The target is a bacterial N-acetyltransferase.

Target sequence: MAEIQIKKEKSDSPVVYKMSNALWEEIQTRYSFQAPNPYQPKDFAEDWSGVWIAYDGETAVGSIALLPFEGEESELDLMFVSKNHRKQGIAEKLLATVESFATETGYTSIKLRAGEPQPEAIAFYKKMGFEPIPSFGKWKSDLTAVCFEKVLN

Starting binder sequence: SEELKQAYKELVRAYESIIRYLSRELKRAESNGDEKKTEMWRTIKEEFEEIAAILKKLDENGNWPEEIFEEAYEFLVDFQRIYLLNQ

This is the structural model for those sequences.
Amino acid sequence: MAEIQIKKEKSDSPVVYKMSNALWEEIQTRYSFQAPNPYQPKDFAEDWSGVWIAYDGETAVGSIALLPFEGEESELDLMFVSKNHRKQGIAEKLLATVESFATETGYTSIKLRAGEPQPEAIAFYKKMGFEPIPSFGKWKSDLTAVCFEKVLN
Amino acid sequence: SEELKQAYKELVRAYESIIRYLSRELKRAESNGDEKKTEMWRTIKEEFEEIAAILKKLDENGNWPEEIFEEAYEFLVDFQRIYLLNQ
């Protein structure tokens, strides 16, 4: 595994926009629809939130984000690793970085919601200590998502 | 305002585009006999259709409340993040 470096980036920085836009273009092409890019930098602008980028040299190859959820809980978002860099431990490094940040910030847990996760994603989160929890959210469609939580110590 | 009127039209177009995608996924799940996915895609599609109907009715009546736009936009963003980006 080459020298993957993980760096917290400003949510409105060019590298975050570039990664977000490239991913969104791929999604719209793959599924044949058009909609605005869902990325909202303001959601990650506060000190108790963040966006982290994984770099292979100068090339951005992965991302993860964290934002507040309810009370002292947090929510994981934007987990992505480029296809050519998968299965190299990058997702594990990204998650470990966020867990350290969440613990230092004082969050009691990290939650996530996945609409139709692949079996390998389910296995990954279970391996990393996440446990299934009942679906949550304010929208009827949120209750169809697969949800996990990791309690922090 | 003219800006909010335009934003409603653009949001309705995005909703309609996603409803077409959801219709394709629902048909695929039905064809495969996958009852769990069929119920999932039907639920999501129905919610998009309900919100789109509200937005269209408001636009047709010349009414563009900002708070309803913001909530409908939040729903779209949440769906995109949960179902399209986190897969």

All structures and binding effects described here are computed rather than measured, and may be mistaken.

The first candidate makes the substitution E71Y in the binder's third helix, where Glu71 rests against target Trp139. Predicted affinity is essentially unchanged. Tyr71 meets the same tryptophan, apparently to no advantage. The starting design remains the template, which is replaced only when a candidate improves on it.

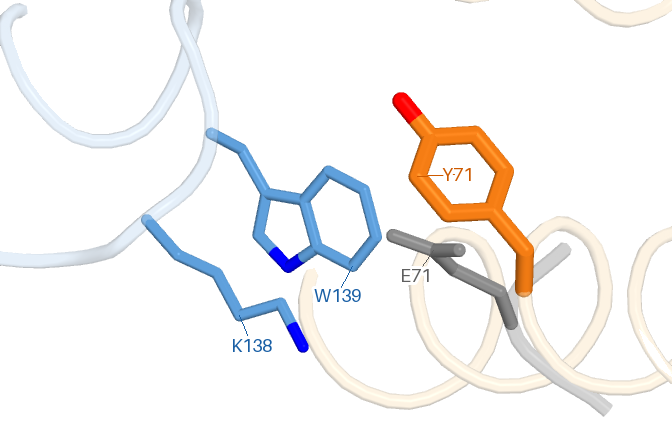
E71Y beside target Lys138 and Trp139, with the old side chain gray, the new one orange and target residues blue. Each close-up shows one of several predicted models, with close polar atoms joined by dashes; the text follows the consensus of the predictions, so the two can differ.

Next come S17G and I51V. Ser17, in helix 1, hydrogen-bonds to the backbone of target Gln34, while Ile51, in helix 2, has no lasting target contact. On this prediction, the pair would make binding weaker. The hydrogen bond disappears, as does nearby packing on target Ala35; glycine may also loosen the helix.

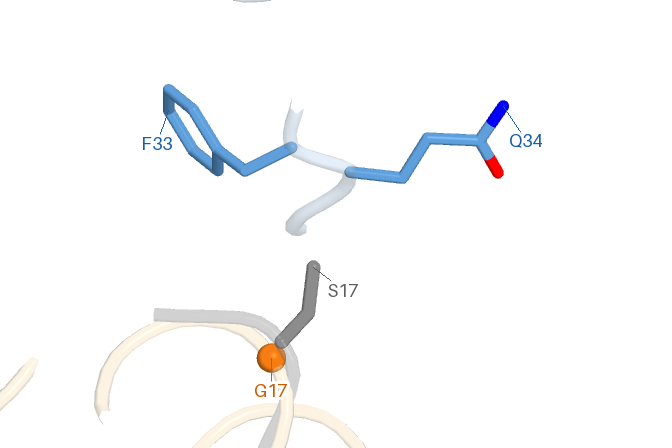
S17G beside target Phe33 and Gln34.

I82G, Y83N and Q87Y alter the end of helix 3 and the tail. Ile82 engages target Arg113 and Gly115, Tyr83 hydrogen-bonds to target Ser141, Thr144 and Ala145, and Gln87 only grazes the surface. The prediction places this candidate below the template. Tyr87 reaches target Ala121, but the binder shifts and both shortened residues nearly lose contact, which probably outweighs that gain.

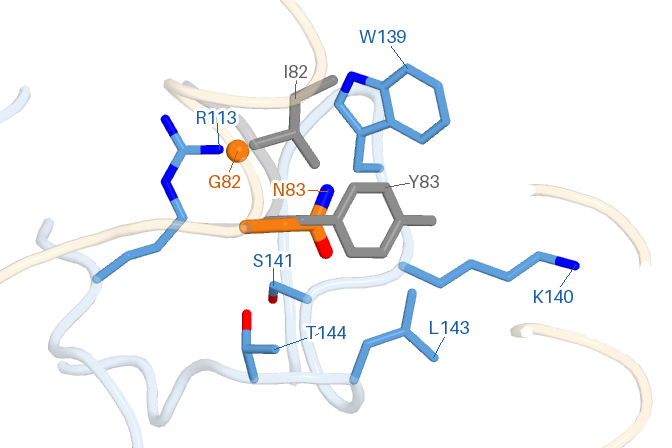
Y83N and I82G near target Arg113, Ser141 and Thr144, with the old binder overlaid on the new pose.

Q80S changes a helix 3 glutamine that lies against target Trp24 and Pro38 and hydrogen-bonds to the Pro36 backbone. Modelled binding improves, and Q80S enters the template. Serine keeps the packing but not the hydrogen bond. A small residue may fit more comfortably here, although the contacts alone do not explain the gain.

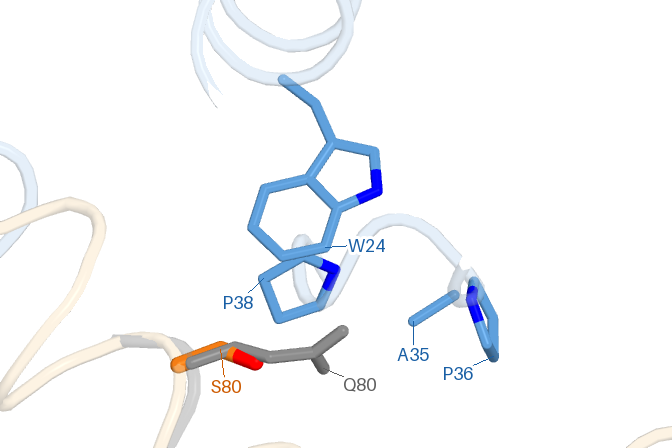
Q80S among target Trp24, Pro36 and Pro38.

K36R, L85F and Q87H follow. Lys36, in helix 2, has no stable contact; in the tail, Leu85 sits against target Leu23, Trp24 and Pro38, and Gln87 is peripheral. Together they push predicted binding upward, and all are carried forward. In a shifted pose, Phe85 adds target Ile27 and Leu78, Arg36 reaches target Leu143, and His87 stays marginal. Better filling of a hydrophobic pocket is plausible, but no single substitution can be credited.

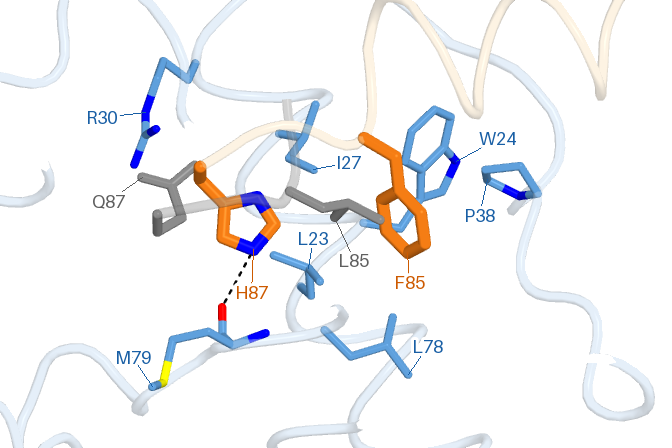
L85F and Q87H near target Leu23, Trp24, Ile27 and Leu78.

The next candidate combines I18T, K37S and H87V. Ile18, in helix 1, covers target Phe33 and Ala35; Lys37, in helix 2, forms a salt bridge with target Glu116 and touches Leu143; His87 brushes target Ile27. Binding is expected to be far weaker than the template's. Val87 gains a backbone hydrogen bond to target Met79 as the binder shifts, seemingly too little to repay the lost packing and salt bridge.

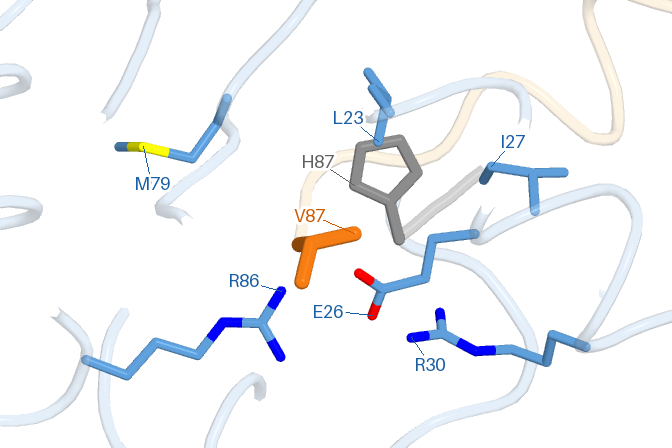
H87V near target Leu23, Ile27 and Met79.

Y21F and R81E replace a helix 1 tyrosine lying on target Tyr31 and Phe33, and a helix 3 arginine engaging target Pro38, Gln40 and Asp43. They leave predicted affinity about as it is and are not kept. Phe21 retains both aromatic partners, suggesting the hydroxyl is dispensable. Glu81 pairs with target Lys42 and Lys138, perhaps compensating for the arginine's contacts.

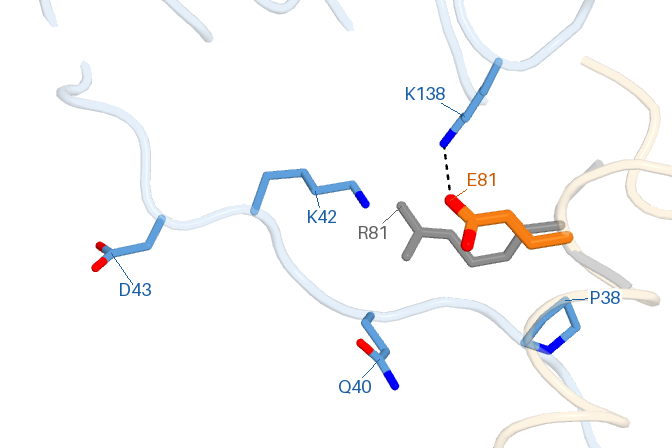
R81E among target Gln40, Lys42, Asp43 and Lys138.

R36M and R81M replace that same arginine and the one resting on target Leu143. On this prediction, binding would be much weaker. The binder adopts a different pose, with Met36 disengaged and Met81 against target Leu23 and Trp24. Charged contacts at position 81 may help orient the binder, though the two effects cannot be separated.

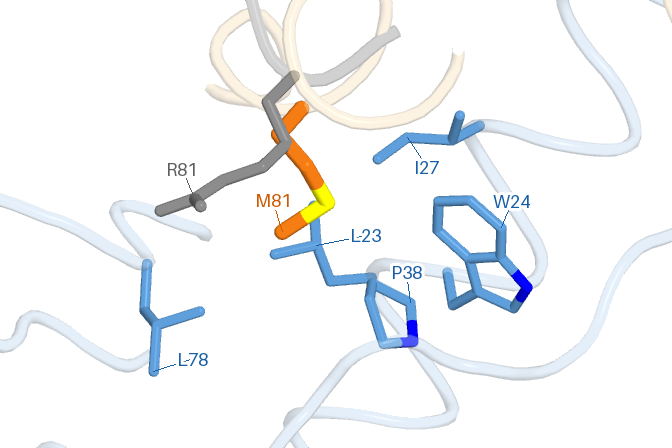
R81M near target Leu23 and Trp24, with the old binder overlaid on the new pose.

R28E reverses the charge of a helix 1 residue with no persistent target contact. The calculation places it far below the template. Glu28 also lacks a partner, while binder Arg81 loses target Gln40. The contacts hardly explain so large an effect; altered electrostatics is one possibility.

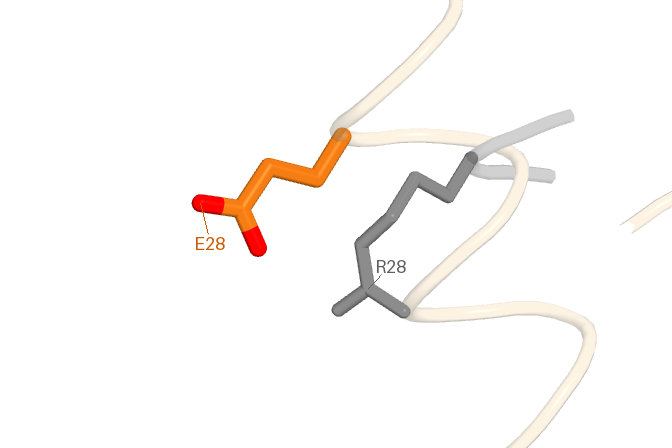
R28E, with no target residue close enough to draw.

In R24Y with L76F, the original helix 1 arginine hydrogen-bonds to the backbone of target Tyr31 and Ser32, and the helix 3 leucine touches target Pro36. Computed binding deteriorates sharply. Phe76 adds target Ala35, but binder Ile18 loses it, Tyr24 finds no partner and the pose moves. Lost hydrogen bonds and crowding could both contribute.

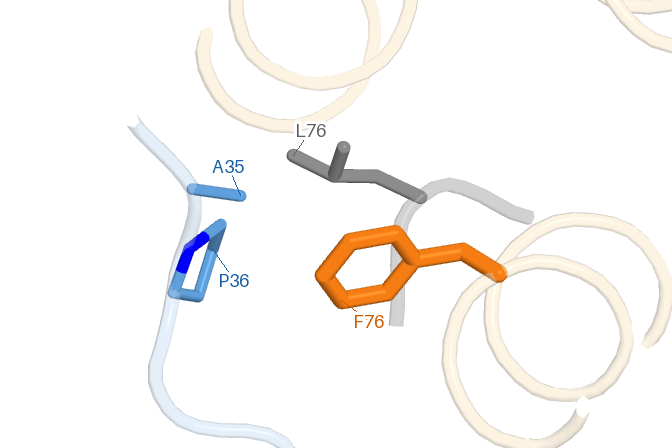
L76F beside target Ala35 and Pro36.

A14S and I82K change a helix 1 alanine skimming target Ala35, and an isoleucine contacting target Arg113 and Lys138. They push predicted binding downward. Ser14 remains marginal, whereas Lys82 hydrogen-bonds to target Ser141 and binder Tyr83 loses contacts there. The lysine may compete with its neighbour, and brings positive charge to an already basic patch.

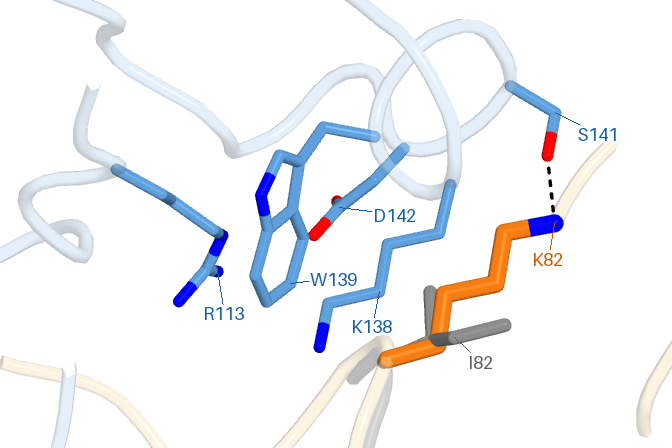
I82K near target Arg113, Lys138 and Ser141.

K37E, S80L and L84I replace the lysine paired with target Glu116, the serine on target Pro38, and a helix 3 leucine against target Trp24 and Phe33. Binding is expected to be weaker than the template's. The binder shifts, Leu80 packs more widely, and Ile84 trades target Trp24 for Ile27. Glu37 now faces a like charge, making repulsion a likely contributor.

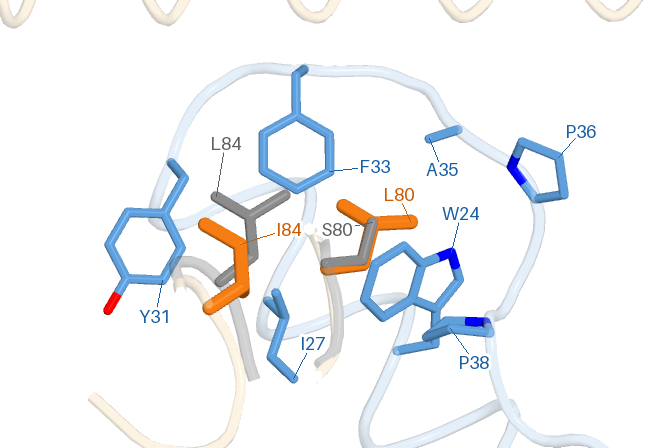
L84I and S80L near target Trp24, Ile27 and Phe33, with the old binder overlaid on the new pose.

K37W changes only the lysine that engages target Glu116 and Leu143. It greatly weakens predicted affinity. Tryptophan leans on the glutamate but cannot pair with its charge, and helix 2 contacts rearrange as the binder moves. This suggests that the salt bridge holds the helix in position.

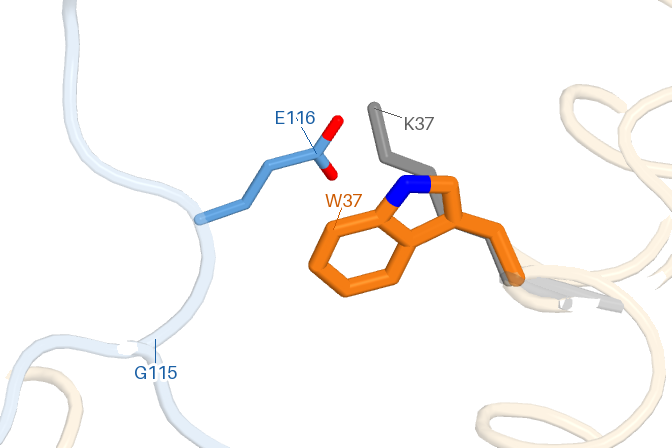
K37W beside target Gly115 and Glu116, with the old binder overlaid on the new pose.

A53P and V77Q alter a helix 2 alanine outside the interface and a helix 3 valine touching target Pro38. On this prediction, binding would be stronger, and both join the template. Gln77 keeps that contact, adds target Pro36 and hydrogen-bonds to the backbone of target Asn37, plausibly explaining the gain. Pro53 makes no lasting contact, but proline can bend a helix, so it may contribute indirectly.

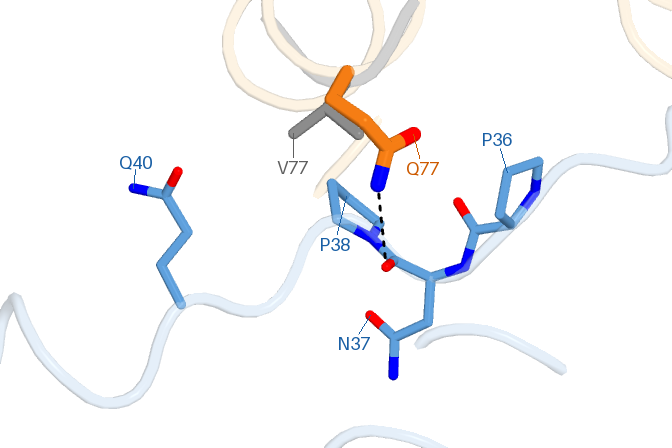
V77Q beside target Pro36, Asn37 and Pro38.

S17G and K37G replace the side chains bonded to target Gln34 and Glu116, respectively. The prediction puts this candidate far below the template. Both interactions vanish, and the shifted pose brings binder Asp34 near target Glu116. Lost polar anchors and more flexible helices are probable causes.

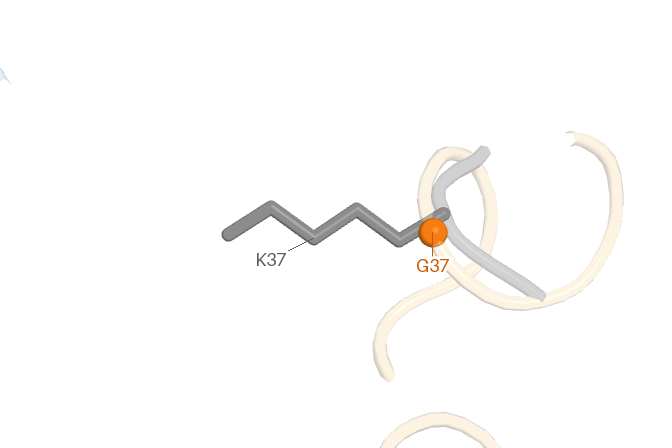
K37G, with the old binder overlaid on the new pose and no target residue close enough to draw.

Q77W and I82E replace the glutamine bonded to target Asn37 and the isoleucine contacting target Arg113 and Lys138. Modelled binding deteriorates markedly. Trp77 engages target Pro38 and Gln40, where binder Arg81 loses its hydrogen bonds, and Glu82 instead rests on target Trp139. Displacement of the arginine and loss of the isoleucine's contacts may both matter.

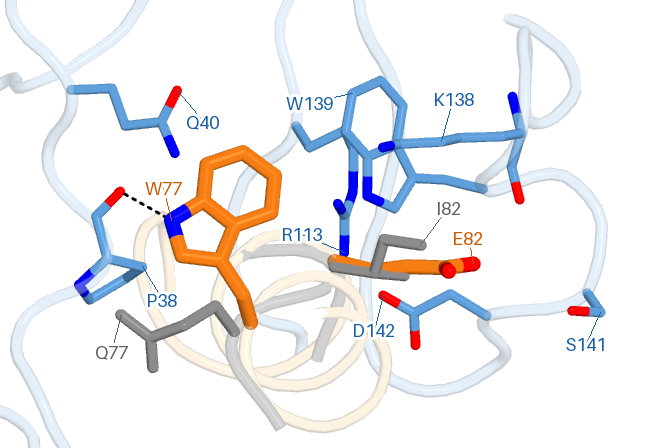
I82E and Q77W near target Pro38, Gln40, Arg113 and Trp139.

The best design overall carries K36R, A53P, V77Q, Q80S, L85F and Q87H. It is predicted to bind far better than the starting design, through a confidently modelled interface.

Final binder sequence: SEELKQAYKELVRAYESIIRYLSRELKRAESNGDERKTEMWRTIKEEFEEIAPILKKLDENGNWPEEIFEEAYEFLQDFSRIYLFNH

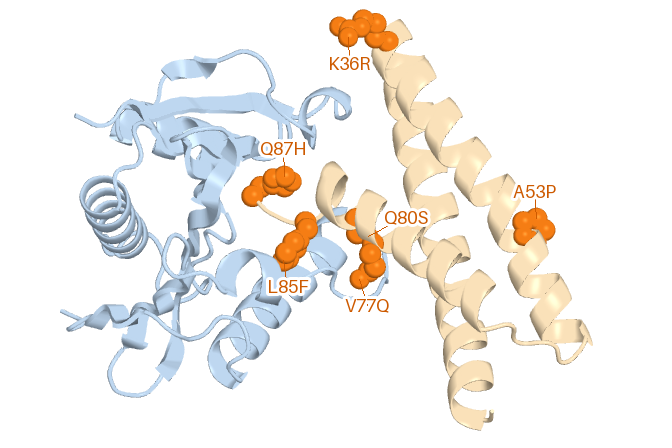
The final complex, with the target pale blue, the binder pale orange and side chains that differ from the start as orange spheres.

The predictions favor a binder whose third helix and tail cover the hydrophobic surface around target Leu23, Trp24 and Pro38, with an aromatic residue at 85, leucine at 84, a small residue at 80 and a hydrogen-bonding glutamine at 77. Binder Ile82 and Tyr83 hold the region around target Arg113 and Ser141. Helix 2 does best with a positive charge at 37 facing target Glu116, while helix 1 supplies hydrophobic packing at 18 and 21 and hydrogen bonds to the target backbone from Ser17 and Arg24. Position 81 appears to accept either charge.

The predictions disfavor replacing binder Lys37 or placing glutamate at 28. Less certainly, because these substitutions come in combinations, they also disfavor glycine at 17, methionine at 81, a charge at 82, and shortened side chains at 82 and 83.